# Reshaping a nanobody against a YugN-like protein

Target, a YugN-like family protein from Priestia: MKFEYAKFDSLKVDLDLLDEIMHQFGLVRAGQWDYERVTYDRKFEFQRDTFYLRVQGHAISGDVGGRHAVIHLMTPLLGKHYYPHGVEYGDGEYFPPSLVEQCEKILTQIKSQLETVQL

Starting nanobody, numbered sequentially along its chain: QVQLVESGGALVQPGGSLRLSCAASGFTSGIREMRWYRQAPGKEREWVAGILSRSGRTSYEDSVEGRFTISRDDARNTVYLQMNSLKPEDTAVYYCAAIVIRSGEPAEQYWGQGTQVTVSS

A model of the two together, with the target as the first chain:
């Protein structure tokens, strides 16, 4: 599912500050092969199912590999992991309402911090 | 108490140069970035340049890259903006800002009072 009401797509943040803030909320940066894009994930386990809260962004200045980047954030996602196929982020998936509410609270806190440090 | 004080703003002709200073005092720890912003009359405040405290990495808004240089003197807790090849479009109040992040605390942004730069023939 997409969290379009979170309004992350207006935010531009230095990569170093973005990393620091995301880690405070338990979002871990996935292995990065693309010097123009970053991905942060937080894992949730709920009733034997695994879910990921995902926040992505793309570099609008510098590159990710050089640690010299300004990141324009994208709309956050929630996905369900289907072993062995991977994570599904599509709109047709059922997500537990308590998990969605928890993710919305986390994203609100993240956005408040990112707004303080955005360019 | 924390304080940022800008200085060096002046009236200059097009093509001229200025060096702005921002002295930081009262900060114990947690400064992650020092930034320059500017605000022209009737416009929103816009980011100009930044320098990260840990790496010293610098970044610039597109219209000033190659003309402006941000630097710092760690011994004096002072950040500079060297502005070369000034244009009338650079006319603004220039503000220094400090981004503070401490573990377990909300991020904070502190502002100076600004210094006027006027580029006019």
């Amino acid at each position: 599912m997409k969290f379009e009401y979170a309004k992350f797509d207006s935010l531009k943040v230095d990569l170093d500050l973005l990393d620091e803030i995301m880690h405070q909320f338990g979002l871990v940066r996935a292995g990065q092969w693309d010097y123009e894009r970053v991905t942060y994930d937080r894992k949730f386990e709920f009733q034997r199912d695994t879910f990921y809260l995902r926040v992505q962004g793309h570099a609008i200045s510098g590159d990710v590999g050089g640690r010299h980047a300004v990141i324009h954030l994208m709309t956050p996602l929630l996905g369900k992991h289907y072993y062995p196929h991977g994570v599904e982020y599509g709109d047709g998936e059922y997500f537990p309402p308590s998990l969605v509410e928890q993710c919305e609270k986390i994203l609100t806190q993240i956005k408040s911090q990112l707004e303080t440090v955005q360019l | 108490q924390v304080q940022l004080v800008e200085s060096g703003g002046a009236l200059v002709q097009p093509g001229g140069s200025l060096r702005l200073s921002c002295a930081a005092s009262g900060f114990t720890s947690g400064i992650r970035e020092m930034r320059w912003y500017r605000q022209a009359p009737g416009k929103e405040r816009e980011w100009v340049a930044g320098i990260l405290s840990r790496s010293g990495r610098t970044s610039y808004e597109d219209s000033v890259e190659g003309r402006f240089t941000i630097s710092r003197d760690d011994a004096r807790n002072t950040v500079y903006l060297q502005m070369n090849s000034l244009k009338p479009e650079d006319t603004a109040v220039y503000y220094c800002a400090a981004i503070v992040i401490r573990s377990g605390e909300p991020a904070e942004q502190y502002w100076g009072q600004g210094t006027q730069v006027t580029v006019s023939s």

Every structure described here, and every gain, loss or tie, was computed rather than measured.

## The loops around the target's helices

The first mutant carried R32→Y/L52→D/S55→L. In the binder's CDR1, R32 had rested on target L17 and formed a salt bridge with E20. In CDR2, L52 had lain against target D16, which S55 only grazed. The predicted result was a large setback, and the starting sequence remained the working design. No reliable pose emerged, plausibly because a salt bridge was removed while a negative charge was placed beside D16.

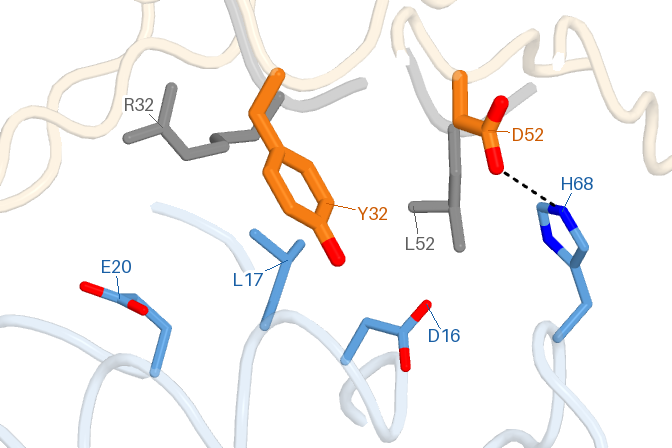
R32→Y and L52→D near target D16, L17 and E20, with old side chains gray, new ones orange and target residues blue. Only one of the repeated predictions is pictured each time, with dashes for its possible hydrogen bonds; some don't hold up in repeat predictions, and the text doesn't count them.

P106→G replaced a CDR3 proline that had brushed target Q113. The binder with glycine was predicted to roughly match the working design, so proline stayed. Glycine made the same faint contact, suggesting that proline's rigid ring mattered little here.

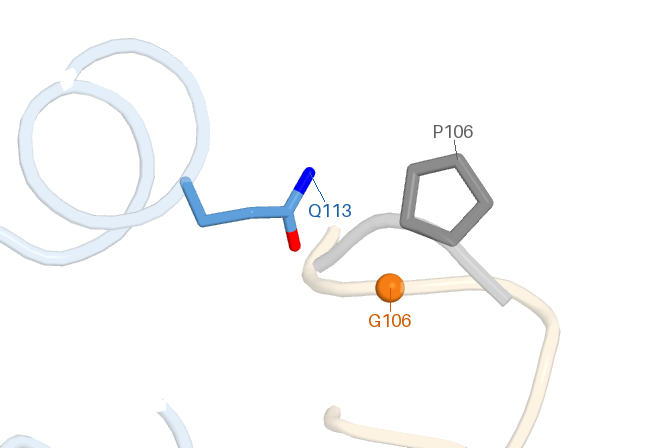
P106→G beside target Q113.

R57→Y changed a CDR2 arginine that had hydrogen-bonded to the backbone of target R67 and leaned on H68. This pushed predicted binding upward, and Y57 entered the working design. Tyrosine lay against both R67 and H68, while binder R32 lost its packing on E20 but kept the salt bridge. A broad aromatic face probably suited this target loop well enough to outweigh the lost hydrogen bond.

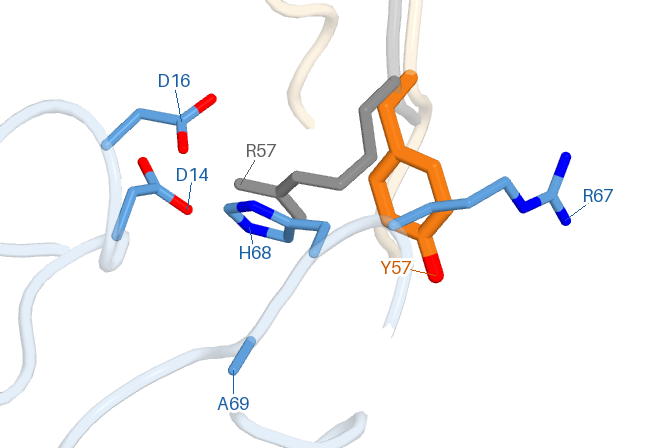
R57→Y beside target R67, H68 and A69.

R32→I removed the arginine touching target L17 and paired with E20. This replacement strongly disfavored modelled binding and was dropped. The complex could not be placed confidently. Isoleucine could offer L17 a hydrophobic partner, but it lacks arginine's reach and charge, which were probably needed at E20.

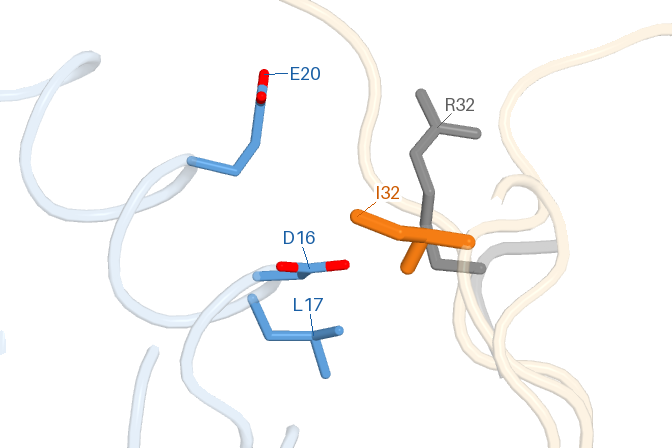
R32→I near target D16, L17 and E20.

## CDR3 and the target's C-terminal end

Next came R35→L/I101→W/A107→F. Binder R35 had paired with target D14, hydrogen-bonded to the V117 and Q118 backbone, and touched L119. I101 had rested on target L17 and E20, and A107 on T116, with a backbone hydrogen bond to Q113. In sum, the prediction was a severe setback, and nothing was kept. There was no trustworthy pose to inspect, but either losing R35's polar network or crowding the helices with two large rings could have been responsible.

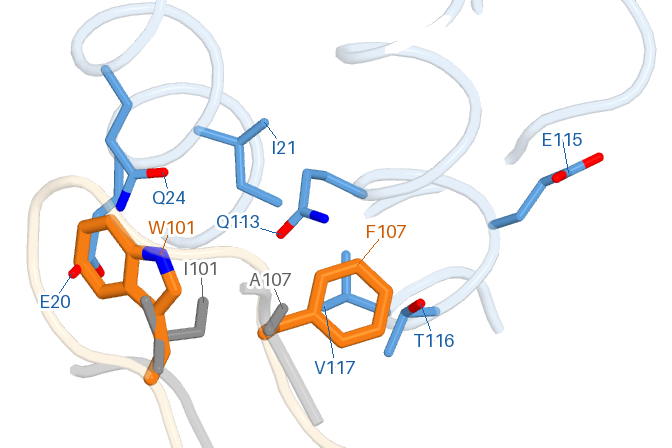
I101→W and A107→F laid onto the earlier design's pose, near target E20, I21, Q113 and T116.

E105→L/E108→A/Q109→R altered three lightly engaged CDR3 residues: E105 had no steady partner, and the others only skimmed target T116. This binder was predicted to outbind the working design and took its place. R109 packed against T116 and hydrogen-bonded to the T116 and Q118 backbone, while L105 and A108 stayed marginal. Binder R32 regained packing on E20, and I101 reached V117. The new hydrogen bonds may have helped, as may shedding two negative charges near an acidic target.

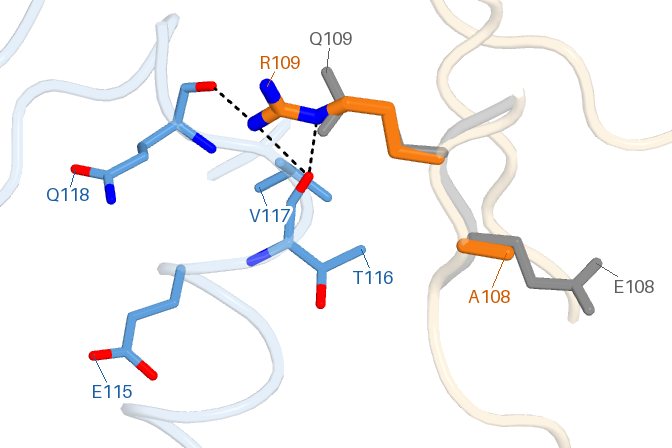
Q109→R and E108→A beside target E115 through Q118.

## The patch around target D14 and D16, and its surroundings

In E33→F/Y57→T/P106→H, binder E33 had sat near the like charge of target D14, Y57 had covered R67 and H68, and P106 had grazed Q113. Together, the replacements drove predicted binding sharply downward and were discarded. F33 packed against D14 and L17, T57 retained only H68, and H106 remained peripheral. Despite new contacts with target Q24 and Q118, binder I101 lost its packing on E20 and I21, and R32 on E20. Losing the ring at 57 or adding bulk at 33 may have unsettled the fit.

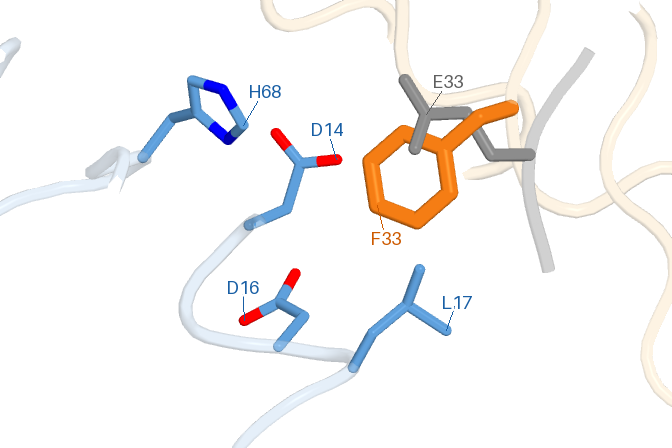
E33→F among target D14, D16, L17 and H68.

G30→A/S103→P involved a CDR1 glycine with no lasting contact and a CDR3 serine that just reached target Q24. The pair had an essentially neutral influence on computed binding and was not retained. A30 stayed clear of the target, and P103 still only brushed Q24. Binder L52 gained packing on D16 while A107 lost it on T116. Both replaced positions seemed to lie at a tolerant edge.

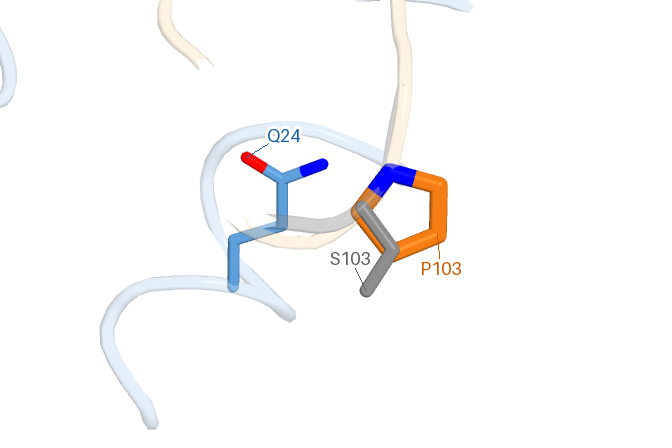
S103→P beside target Q24.

L52→I/I101→P changed the leucine then resting on target H68 and the isoleucine nestled among L17, E20, I21 and V117. The computed verdict was a major setback, leaving the working design unchanged. Neither new residue held a steady contact. The pose shifted, with binder R35 pairing with D16 and R32 losing its packing on L17 and E20. Proline is short and constrains the backbone, so it probably could not fill isoleucine's place, although the altered branching at 52 may also have hurt.

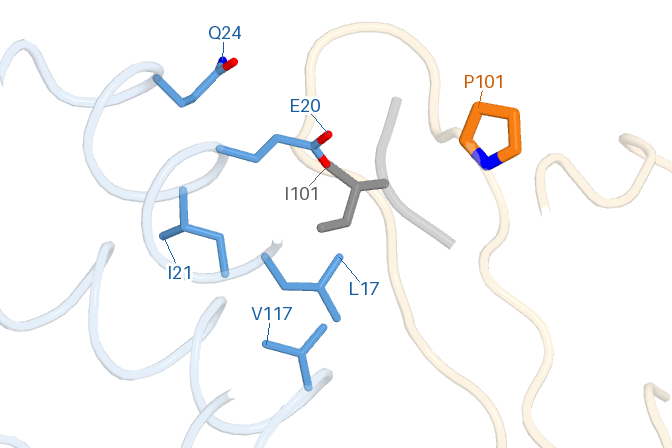
I101→P near target L17, E20, I21 and V117.

E33→F/S103→E/A108→S replaced the glutamate near target D14, along with residues that lightly touched Q24 and T116. This binder was predicted to fall far short of the working design and was set aside. F33 contacted D14, L17 and H68, E103 had no steady partner, and S108 skimmed T116. Binder L52 and I99 gained packing, but I101 lost it on V117 and A107 on T116. Both F33 mutants thus cost I101 some contact, hinting that the ring disturbed the surrounding fit, though neither tested it alone.

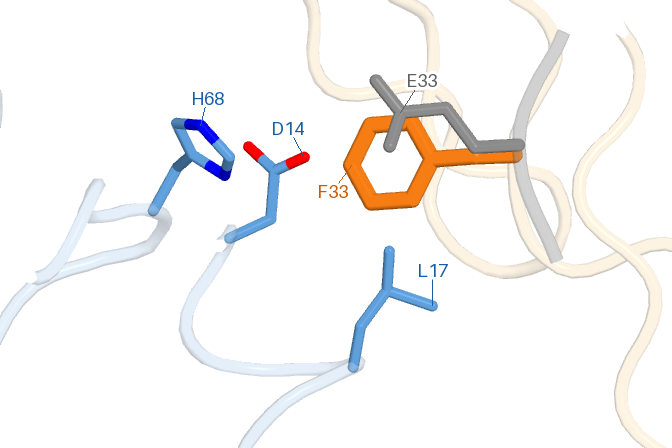
E33→F beside target D14, L17 and H68.

Before S55→R/R102→L/L105→Q, binder S55 had no stable contact, while R102 and L105 grazed target Q24 and Q113, respectively. Predicted binding basically went nowhere, and the working design stood. R55 formed a salt bridge with D16, which L52 also touched, but L102 and Q105 were disengaged and I101 lost L17 and V117. The gains and losses may have cancelled.

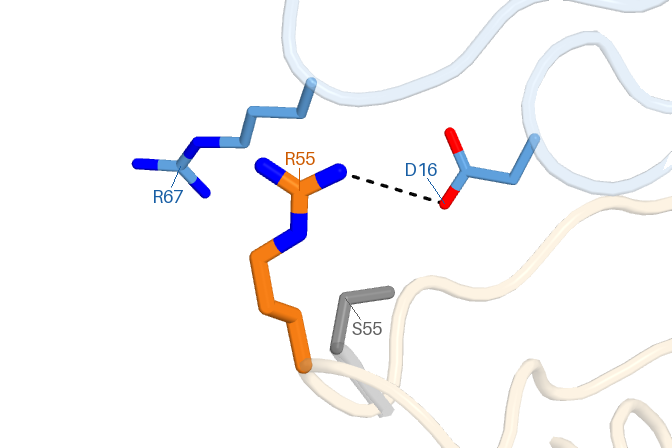
S55→R near target D16 and R67.

E33→S/S103→P exchanged the acid beside target D14 and the serine at the edge of Q24. The pair favored predicted binding and joined the working design. S33 only brushed D14 and L17, and P103 made no steady contact. Meanwhile, binder L52 settled against D14, and R54 formed salt bridges with both D16 and E20. Because P103 had appeared in a neutral mutant, serine was the likelier contributor, though it was not isolated. It plausibly relieved charge repulsion without phenylalanine's bulk.

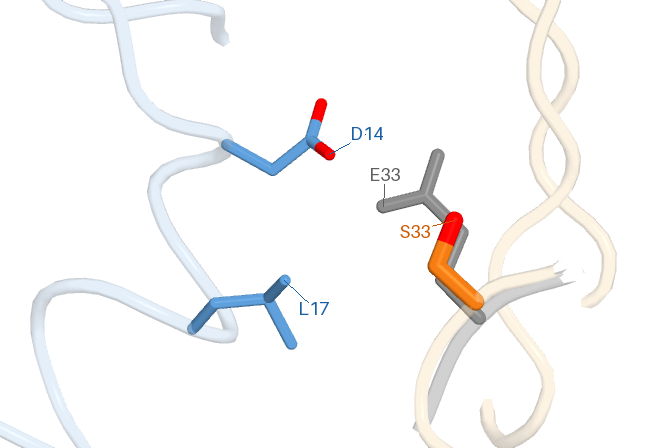
E33→S beside target D14 and L17.

## The target's H68 loop and the backbone around T116

S33→E/Y57→R/A108→Y restored two starting residues and enlarged a third. S33 had lightly touched target D14 and L17, Y57 had lain on R67 and H68, and A108 had skimmed T116. Overall, this was a large predicted setback and was rejected. E33 again faced D14, R57 touched only H68, Y108 added no firm contact, and binder R54 lost its bridge to D16. The two reversions probably undid earlier gains.

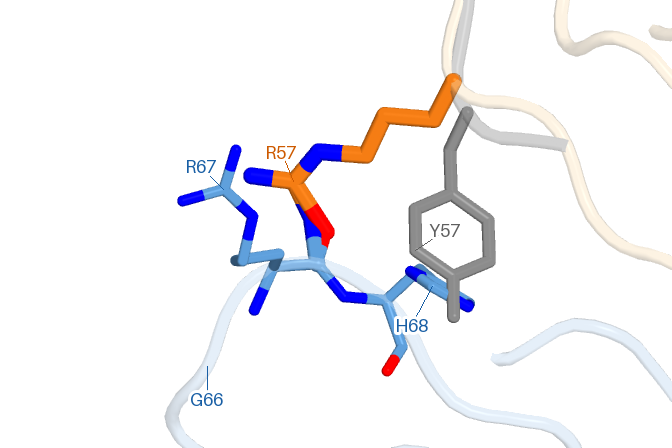
Y57→R beside target G66, R67 and H68.

R102→H/R109→T removed two CDR3 arginines, the first barely reaching target Q24 and the second hydrogen-bonded to the T116 and Q118 backbone. The mutant was expected to underperform the working design, so both arginines stayed. H102 still grazed Q24, T109 kept only the bond to T116, and binder I101 lost V117. Threonine was probably too short to span both backbone sites.

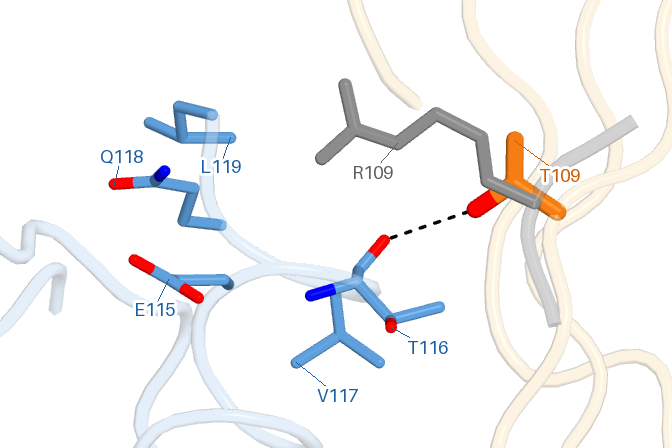
R109→T beside target E115 through L119.

Y57→F/I99→V trimmed a hydroxyl from the ring on target R67 and H68, and a carbon from the CDR3 residue on V117. This left modelled binding basically where it was, and neither replacement was adopted. F57 kept H68 but not R67, V99 still met V117, and binder R109 gained a hydrogen bond to the E115 backbone. The ring at 57 therefore seemed more important than its hydroxyl.

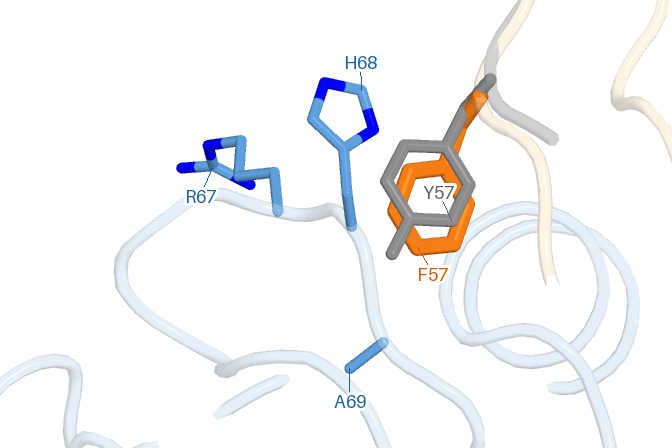
Y57→F beside target R67, H68 and A69.

R54→L/I99→R replaced the CDR2 arginine bridging target D16 and E20 and the isoleucine against V117. These changes weighed heavily against predicted binding and were not carried forward. No dependable pose was found. Leucine cannot form salt bridges, and arginine brought a long, charged side chain to a hydrophobic contact, so either could have caused the loss.

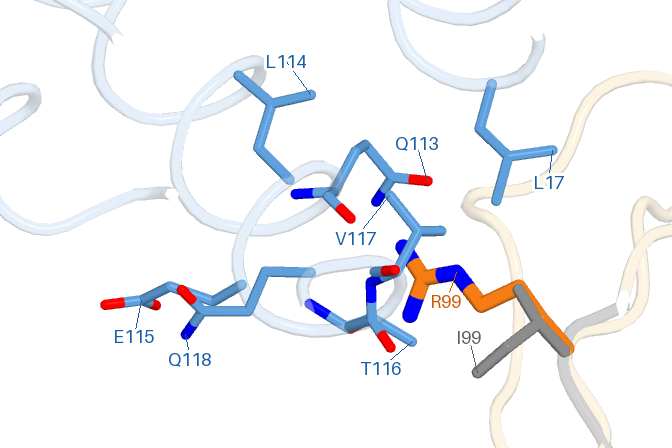
I99→R laid onto the earlier design's pose, near target L17, T116 and V117.

R109→L changed only the arginine that lay on target T116 and bonded to the T116 and Q118 backbone. The prediction amounted to a setback, and arginine was retained. Leucine scarcely touched T116, while binder I101 lost its packing on V117 and A107 on T116. Leucine's side chain cannot donate hydrogen bonds, supporting the inference that this position needed both reach and polar groups.

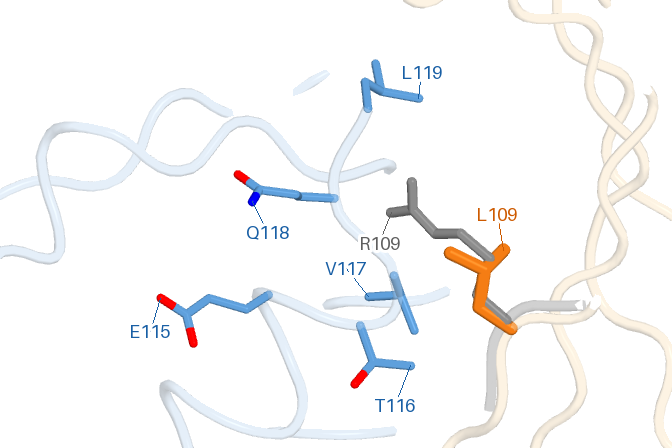
R109→L beside target T116, V117 and Q118.

In I99→A/A107→Y/R109→T, binder I99 had touched target V117, A107 had engaged Q113 and T116, and R109 had held T116 and Q118. The resulting binder trailed the working design by a wide predicted margin and was dropped. Its pose was too uncertain to assign contacts. T109 had appeared in a milder loss, suggesting an added cost from a gap at 99, crowding at 107, or both.

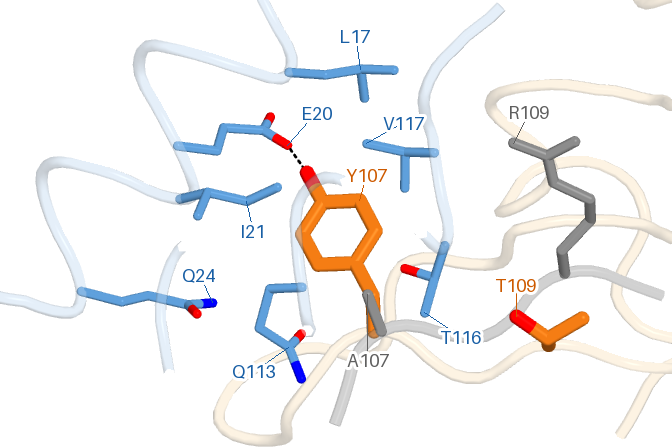
A107→Y and R109→T near target I21, Q24, Q113, T116 and V117.

R32→H/R109→E replaced the arginine on target L17 and E20 and the one along T116 and Q118. The pair sent predicted binding steeply downward, and the working design was kept. No convincing pose resulted. Histidine, shorter and mostly uncharged, was probably a poor partner for E20, while glutamate could not donate arginine's hydrogen bonds to backbone carbonyls.

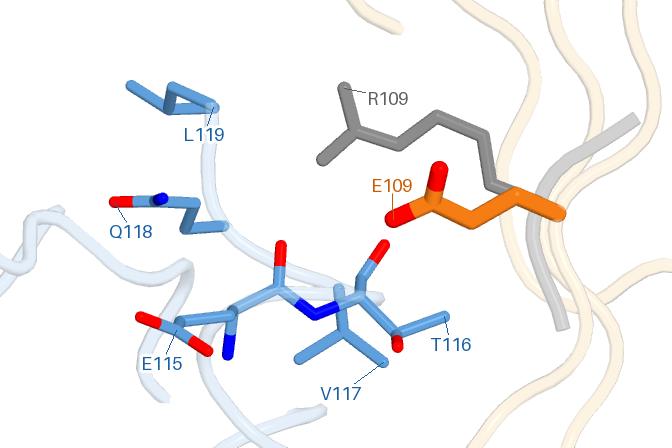
R109→E laid onto the earlier design's pose, beside target E115 through L119.

## The interface as a whole

The best design overall carried E33→S/R57→Y/S103→P/E105→L/E108→A/Q109→R. It was predicted to bind far better than the starting nanobody, with a confidently modelled interface.

Final sequence: QVQLVESGGALVQPGGSLRLSCAASGFTSGIRSMRWYRQAPGKEREWVAGILSRSGYTSYEDSVEGRFTISRDDARNTVYLQMNSLKPEDTAVYYCAAIVIRPGLPAARYWGQGTQVTVSS

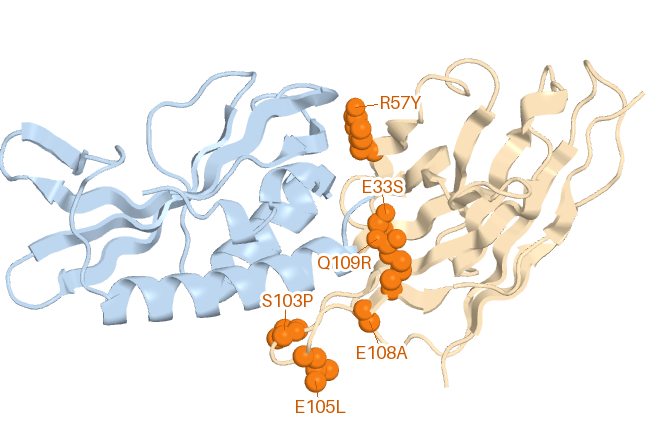
The final complex, with the target pale blue, the binder pale orange and side chains that differ from the start as orange spheres.

The predictions favored a binder that met the target's acids with well-placed arginines: R32 at E20, R35 at D14, and R54 at D16 and E20. Binder R35 and R109 also hydrogen-bonded to the target's C-terminal backbone. The evidence was clearest for R32 and R109, each of which was replaced alone.

Around these polar contacts, the models favored an aromatic ring at binder position 57 against target H68, isoleucine or valine at 99 against V117, and isoleucine at 101 among L17, I21 and V117. The binder's framework residues Y37 and W47 cradled target L119. Small, uncharged side chains appeared to suit binder positions 33 and 107, whereas 30, 103 and 106 tolerated some variation.

The predictions argued against giving up the arginines at 32 and 109. More tentatively, since these changes came in combinations, they also argued against acids facing target D14 or D16, bulky rings at binder positions 33, 101 or 107, proline at 101, and a charged or very small residue at 99.